# A minibinder on the strands of a DUF4625 domain protein

The surface this binder covers is a stretch of β-strands with an adjoining loop and short helix, where glutamates lie among leucine, isoleucine and threonine side chains. It belongs to a DUF4625 domain-containing protein from unclassified Flavobacteriales, shown here as what may be a single domain. All structures and changes in binding below come from computation, and none from experiment.

Target sequence: MNKLLFFLSISIIFNSCEVENNKIINYPSISIINPSQELFNTGQDINIDILISHDEVIDNILYIETCECTNENFNTLELIELKNVFQNEWNYQKTISTINIPTDVMCDYNIEISAEDISGNERSKSIYFHLMSMNEN

Starting binder, 83 residues: SEPERRKIEREARRAERLARAYEFNPKALVVKAGGTVEIDGADGTYTVADDATDEQLREIEEAKSLFEEYARELEEKQAQLAQ

Modelled complex:
């Protein structure tokens, strides 16, 4: 019974999208609060602070952090996939410790973050920053 | 239909990102699992170190399985979009 109503709702939504050609498409917003610099010294903590917000409902979020180092034993991967978020806002905060990375090792970090609303509108951002040895005190 | 096509496009983008994550940094998975793995070729296959723990072996096998799953899903969704 409700399946027929569901199909009619799909048809209505499709026609509404055509009528909305003159409207501003509302995408999720991704704000990178930290990191705010491209270069870090070994031994520094690296703060990650990401805010995702949307006037509509966020459906899913994908966070992929890769670190590729000149000594591959220090390479890392962190992946977070959130489904059915159903919120207007999501904040992610974390601290990357670099104290255990030798000072002669350099690393390249890449963070990919994407957010998709329930209508399928998607926004993504990439962040690159580098860990260098500058501890010549 | 356009709603259906947009859904398939979203699923394809997701599968692509996940496949790249598990393929792009295979050494990062090994380091995170606490083991050393030699890569056996350009296709991203791995050889596990002799001293790997059971947990490390499970994580490596899971990562291989996930890459294959998402690569297959991407291929399937791309084929659907081509119709």
């Amino acid at each position: 019974m409700n399946k027929l109503l569901f199909f009619l709702s799909i048809s209505i939504i499709f026609n509404s999208c055509e009528v909305e050609n003159n409207k501003i498409i509302n995408y999720p917003s991704i704000s990178i609060i930290n990191p705010s610099q491209e270069l870090f010294n070994t031994g520094q903590d690296i703060n990650i602070d990401i805010l995702i917000s949307h006037d509509e409902v966020i459906d899913n979020i994908l966070y992929i952090e890769t670190c590729e180092c000149t000594n591959e034993n220090f390479n890392t991967l962190e992946l977070i996939e959130l489904k059915n978020v159903f919120q207007n806002e999501w904040n992610y905060q974390k601290t990357i410790s670099t104290i255990n990375i030798p000072t002669d090792v350099m690393c390249d970090y890449n963070i990919e973050i994407s957010a998709e609303d329930i209508s399928g509108n998607e926004r993504s951002k990439s962040i690159y920053f580098h860990l260098m040895s500058m501890n010549e005190n | 239909s356009e709603p259906e096509r947009r859904k398939i496009e979203r699923e394809a983008r997701r599968a692509e990102r996940l496949a790249r994550a598990y393929e792009f940094n295979p050494k990062a998975l090994v380091v995170k699992a606490g083991g050393t793995v030699e890569i056996d070729g350009a296709d991203g296959t791995y050889t596990v170190a002799d001293d790997a723990t059971d947990e490390q072996l499970r994580e490596i096998e899971e990562a291989k399985s996930l890459f294959e799953e998402y690569a297959r899903e991407l291929e399937e969704k791309q084929a659907q979009l081509a119709q």

The binder lays its first helix across this surface, and every mutation falls in that helix. Each mutant is compared with the parent sequence, meaning the best design so far.

## The face of the first helix

Is the N25A/K32R mutant predicted to bind the target less or more avidly than the starting binder? Far more avidly, in the model. The binder's Asn25 has no steady contact, while Ala25 grazes the target's Leu77. Arg32 gives up Lys32's light contact with the target's Asn75 and Leu77, and the binder's Lys27 gains a salt bridge to Glu68. Alanine favors helices and may seat this segment better, but the two mutations share the credit. Both enter the parent sequence.

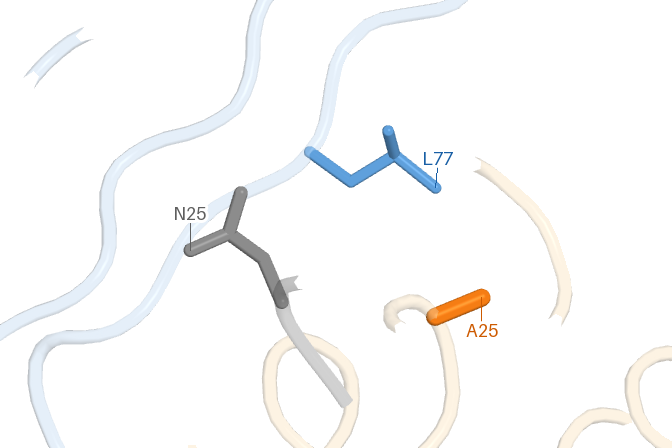
N25A beside the target's Leu77, with the old binder laid onto the new pose; in the close-ups, old side chains are gray, new ones orange and target residues blue. Dashes in these pictures mark polar contacts in a single prediction; only those that persist from model to model count as bonds in the text.

What consequence does R17H with A28S have for binding? Predicted binding becomes much weaker, and no reliable pose emerges. In the parent, Arg17 lies against the target's Leu62, forms salt bridges with Glu112 and Glu122, and hydrogen-bonds to Ser124. Histidine is shorter and mostly neutral, so it probably cannot do the same. Serine also adds a hydroxyl where Ala28 rests on the target's Asn75, Thr76 and Leu77, and either mutation could be responsible.

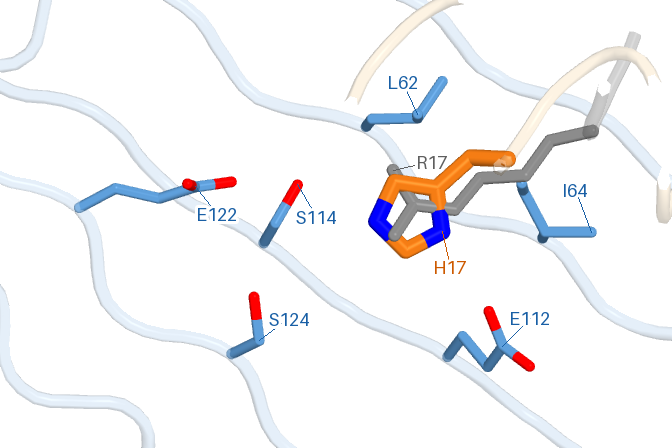
R17H with the target's Leu62, Glu112, Glu122 and Ser124.

In which direction does the affinity move with R14I? Sharply downward, by prediction, again without a dependable pose. The binder's Arg14 pairs with the target's Glu81, although it also sits near the like charge of Lys83. Isoleucine removes that repulsion but offers the carboxylate nothing, which suggests that this site needs a polar partner.

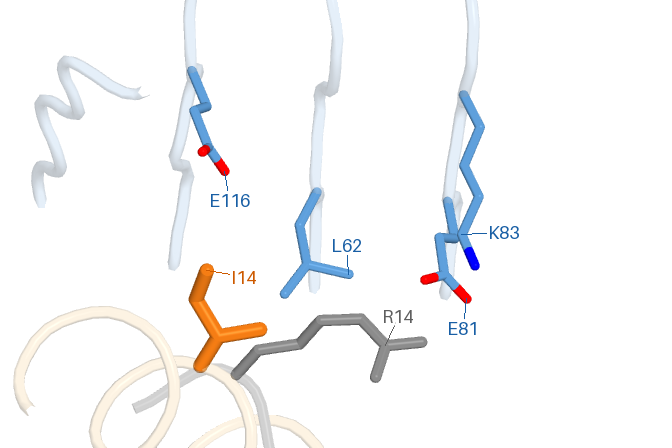
R14I with the target's Leu62, Glu81, Lys83 and Glu116.

Does binding rise after E16D and A25N? No, it is predicted to fall steeply. Binder position 16 has no steady contact with either residue. The restored Asn25 presses on the target's Leu77, but the pose shifts: the binder's Phe24 leaves Asn75 and Leu77, and Lys27 loses its salt bridge to Glu68. New contacts with the target's Glu72 and Leu77 backbone do not compensate. This fits a preference for alanine at 25, though aspartate, a poor helix former, may also contribute.

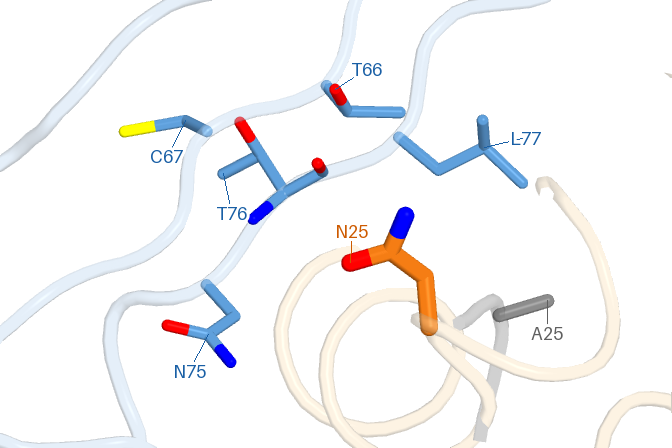
A25N with the target's Thr66, Asn75, Thr76 and Leu77.

Should the R20E/F24L mutant bind less or more avidly than the parent sequence? It is expected to bind far less avidly, and the model cannot place it with confidence. The binder's Arg20 forms a salt bridge with the target's Glu112, so glutamate here would turn attraction into repulsion. Leucine also removes the Phe24 ring that spreads over the target's Thr66, Glu68, Asn75 and Leu77. The two effects cannot be separated.

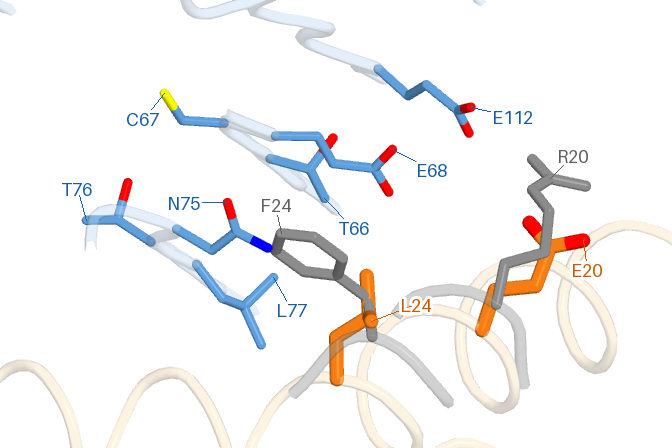
F24L and R20E with the target's Thr66, Glu68, Asn75, Leu77 and Glu112.

## Around the margins of the contact

What does P26L do to binding? Modelled binding becomes much stronger. Neither proline nor leucine at binder position 26 touches the target steadily, so the effect is probably indirect: proline lacks the backbone NH that a regular helix needs, and leucine restores it. The binder's Phe24 now reaches the target's Thr76, and Arg32 hydrogen-bonds to the backbone of Asn73 and Asn75. The binder's Lys27, Ala28 and Val31 lose contacts with Glu68, Thr76 and Asn73, respectively. Leu26 joins the parent sequence.

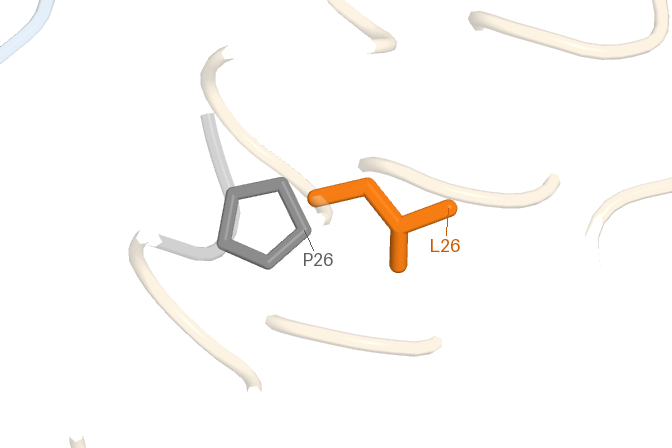
P26L, with no target residue close enough to be drawn.

Which way does the affinity go with R14H and Y22W? Upward, according to the prediction. The binder's His14 replaces the salt bridge to the target's Glu81 with a hydrogen bond and no longer holds a like charge near Lys83. Trp22 rests on the target's Leu79, as Tyr22 does, with a larger ring. Either could supply the gain, but set beside R14I, the result suggests that position 14 needs a hydrogen-bond donor more than a charge. Both mutations are carried forward.

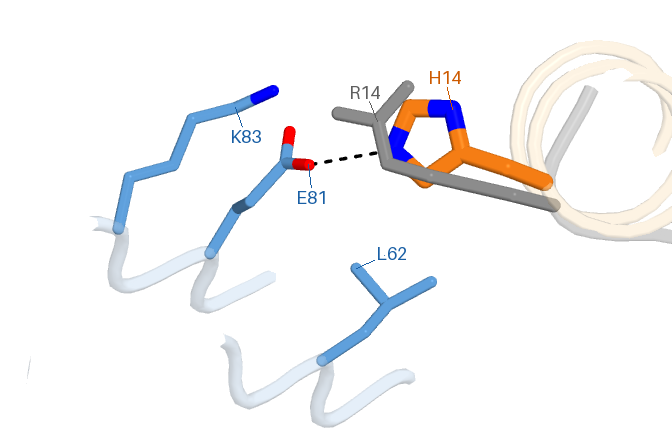
R14H with the target's Leu62, Glu81 and Lys83.

Is binding any higher after R13M and R17N? No, the computed binding drops a long way. The binder's Met13 cannot keep the salt bridge from Arg13 to the target's Glu122. Asn17 merely brushes Ile64, giving up the arginine's hold on Leu62, Glu112 and Glu122. The binder's Arg20 also loses Glu112, and Arg10 leaves Gly120. Removing these positive charges together seems to loosen the helix from the whole acidic patch.

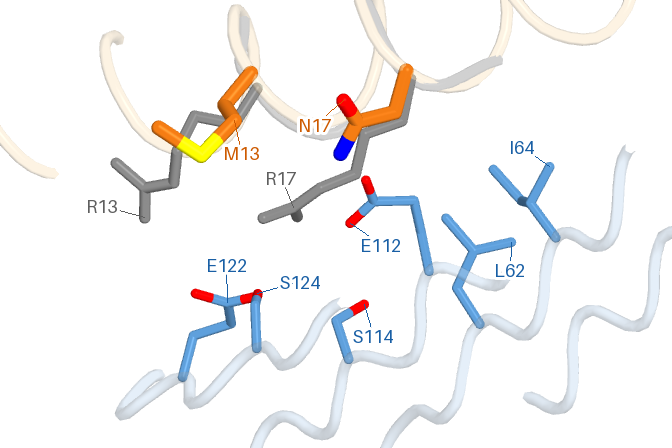
R17N and R13M with the target's Leu62, Ile64, Glu112 and Glu122.

## Beside the target's Ile64, Thr66 and Glu68

Does the F24Y mutant bind less or more avidly than its parent? Far less avidly, the model predicts. The binder's Tyr24 keeps the phenylalanine's packing on the target's Thr66, Glu68, Asn75 and Thr76, and adds hydrogen bonds to the backbone of Cys67 and Glu68. The contacts do not explain the loss. One possibility is that burying the hydroxyl costs more than those bonds return.

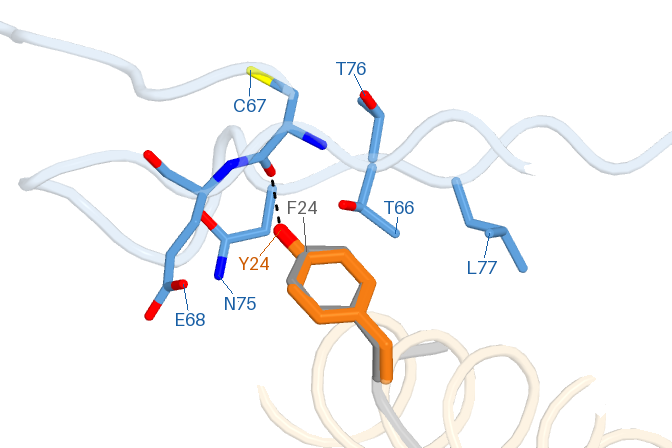
F24Y with the target's Thr66, Cys67, Glu68, Asn75 and Thr76.

What follows for binding from F24I? It is predicted to become weaker. Ile24 still touches the target's Thr66 and Glu68 but falls short of Asn75 and Thr76. The binder's Arg17 and Leu18 come off Leu62, Ala21 trades Ile64 for Leu77, and Arg32 gains packing on Asn73. A branched aliphatic side chain appears to be only a partial substitute for the flat ring.

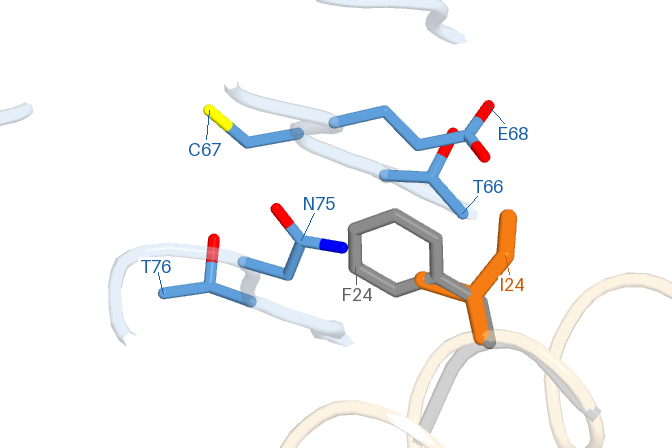
F24I with the target's Thr66, Glu68, Asn75 and Thr76, the old binder laid onto the new pose.

Where does A21E take the affinity? Far downward in the calculation, which yields no trustworthy pose. The binder's Ala21 sits against the target's Ile64, near Leu77 and Leu79. Glutamate would probably crowd this nonpolar spot and bury a negative charge against an already acidic target.

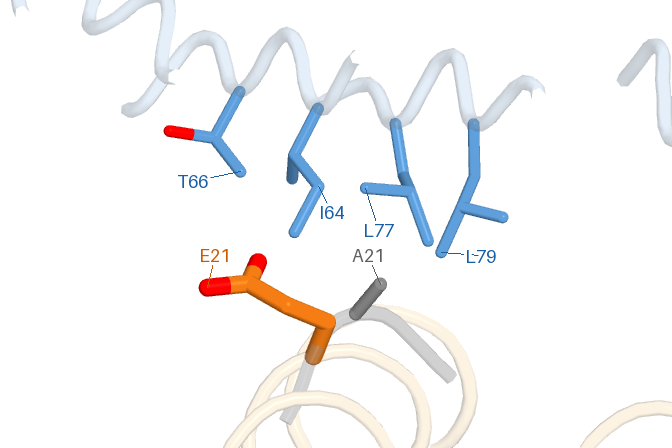
A21E with the target's Ile64, Thr66, Leu77 and Leu79.

Do F24V and V31L raise binding? No, a large fall is predicted. Of the ring's partners on the target, Val24 retains only Glu68. Leu31 keeps the valine's contact with Glu72 and extends to Asn73, but the binder's Arg17 stops packing on Glu112 and Leu18 leaves Leu62. Given the isoleucine result, the smaller side chain at 24 is the likelier cause, though Leu31 is never tested alone.

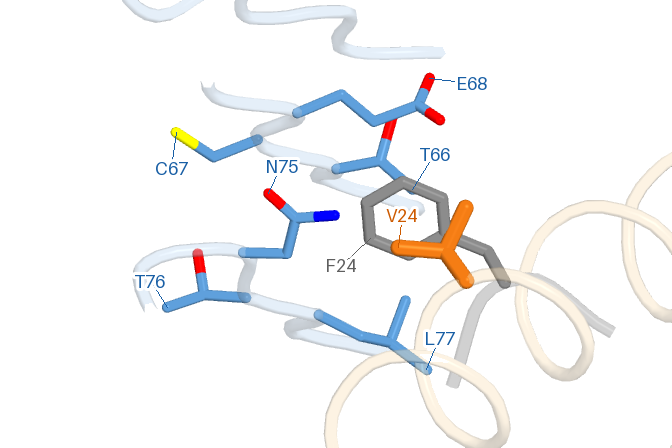
F24V with the target's Thr66, Glu68, Asn75 and Thr76.

## From the acidic patch to the Asn75 loop

Would the R13P/R32Y mutant bind less or more avidly than the parent sequence? Much less avidly, by prediction. The binder's Pro13 loses the salt bridge to the target's Glu122 and is likely to disturb the helix. Tyr32 only skims Asn73, where arginine hydrogen-bonds to the backbone of Asn73 and Asn75. The target's Leu77 also exchanges contact with the binder's Ala25 for Phe24. Both ends of the interface lose polar contacts, so neither mutation can take the blame alone.

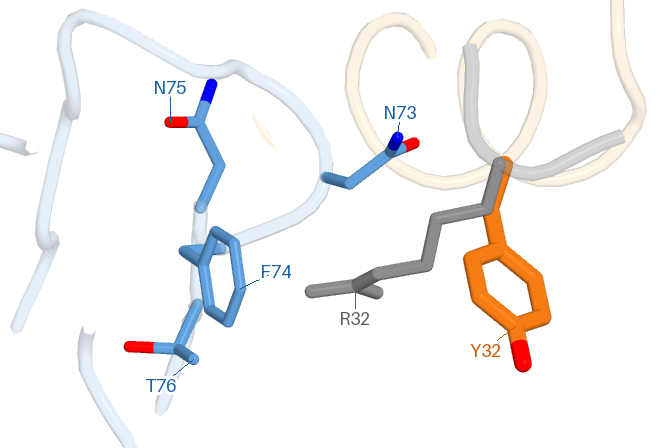
R32Y with the target's Asn73, Phe74, Asn75 and Thr76.

What effect do R17L and R32K have on binding? Computed binding becomes weaker. The binder's Leu17 lightly touches the target's Leu62 and Ile64 but cannot pair with Glu112 or Glu122, and Arg20 loses its salt bridge too. Lys32 keeps a hydrogen bond to the Asn75 backbone and packs on Asn73. The loss is milder than with R13M/R17N, perhaps because Arg13 remains and leucine mimics the nonpolar stem of arginine.

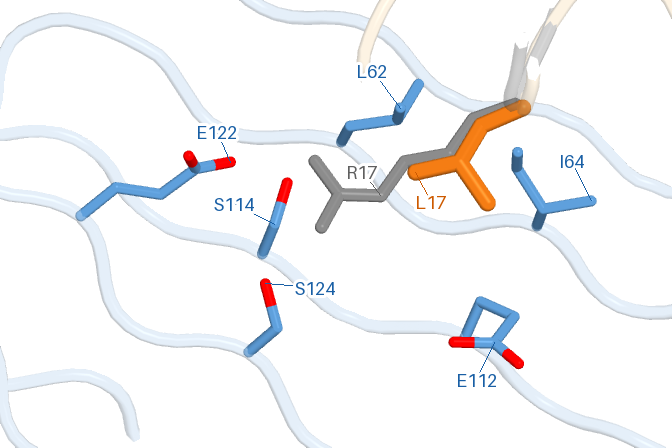
R17L with the target's Leu62, Ile64, Glu112 and Glu122.

How does the affinity move with R17Q and F24S? The predicted move is steeply downward. The binder's Gln17 packs against and hydrogen-bonds to the target's Glu112, but has no charge and misses Leu62 and Glu122. Ser24 makes only faint contact with Glu68 and Asn75. The binder's Arg10 gains some packing, His14 trades its bond to Glu81 for contact with Leu62, and Ala21 leaves Ile64. Weakening these two anchors together probably unseats the middle of the helix.

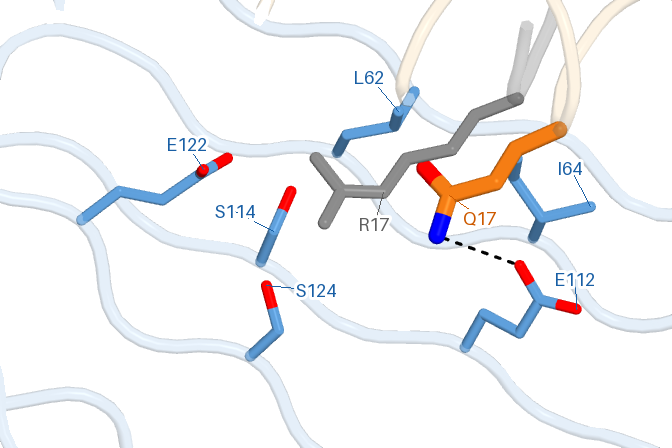
R17Q with the target's Leu62, Glu112, Glu122 and Ser124.

Does binding increase with R10M and R32Q? No, in the model it falls heavily. The binder's Arg10 forms a salt bridge with the target's Glu116 and lies on Gly120, whereas Met10 just grazes Glu116. Gln32 packs on Asn73 and bonds to its backbone but loses Asn75. The pose shifts, and the binder's Arg17 parts from Glu112. Lost positive charge is a plausible cause, at either position or both.

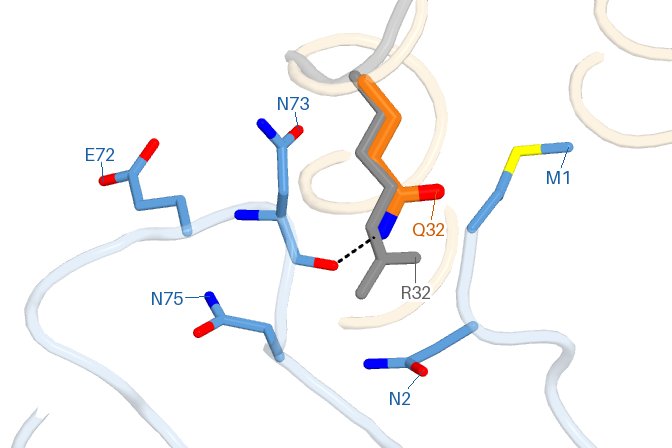
R32Q with the target's Glu72, Asn73 and Asn75, the old binder laid onto the new pose.

Is the A21I/F24Y mutant expected to bind less or more avidly than the parent? Far less avidly is the prediction. The binder's Ile21 touches the target's Leu77 as well as Ile64. Tyr24 hydrogen-bonds to the Cys67 backbone but packs only on Glu68, while the binder's Arg17 loses Glu112 and Ala25 loses Leu77. The extra bulk may prop the helix away. However, F24Y alone gives a large predicted loss, so this shows only that isoleucine does not rescue it.

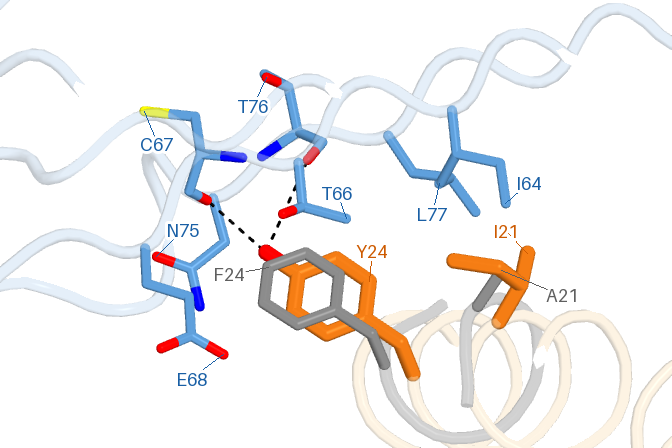
F24Y and A21I with the target's Ile64, Cys67, Glu68 and Leu77.

## What the surface asks of a binder

The best design overall carries R14H, Y22W, N25A, P26L and K32R. It is predicted to bind far better than the starting binder, and its interface is modelled with confidence.

Final binder: SEPERRKIEREARHAERLARAWEFALKALVVRAGGTVEIDGADGTYTVADDATDEQLREIEEAKSLFEEYARELEEKQAQLAQ

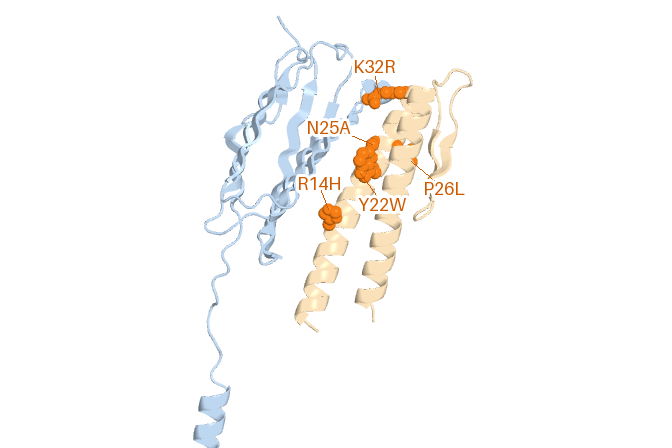
The final complex, with the target pale blue, the binder pale orange and the side chains that differ from the start as orange spheres.

The predictions favor a helix that answers the target's acidic patch with long, positive side chains. The binder's Arg10 meets Glu116, Arg13 meets Glu122, Arg20 meets Glu112, and Arg17 spans Glu112 and Glu122 while lying on Leu62. Every mutant that replaces one of these fares worse, though each also carries a second mutation. Binder position 14 seems to need a polar donor for the target's Glu81, and histidine serves.

In the middle, the favored design sets Leu18, Ala21, Trp22 and Ala25 against the target's Leu62, Ile64, Leu79 and Leu77, respectively. Position 24 prefers phenylalanine, spread over the target's Thr66, Glu68, Asn75 and Thr76. Beyond it, the binder's Ala28 and Val31 rest on Asn75 and Glu72, and Arg32 reaches the backbone of Asn73 and Asn75.

The predictions argue against isoleucine at 14, glutamate at 21, and either a hydroxyl or a smaller side chain in place of Phe24. They also favor leucine over proline at 26, where the side chain has no steady contact with the target but probably shapes how its neighbors meet it.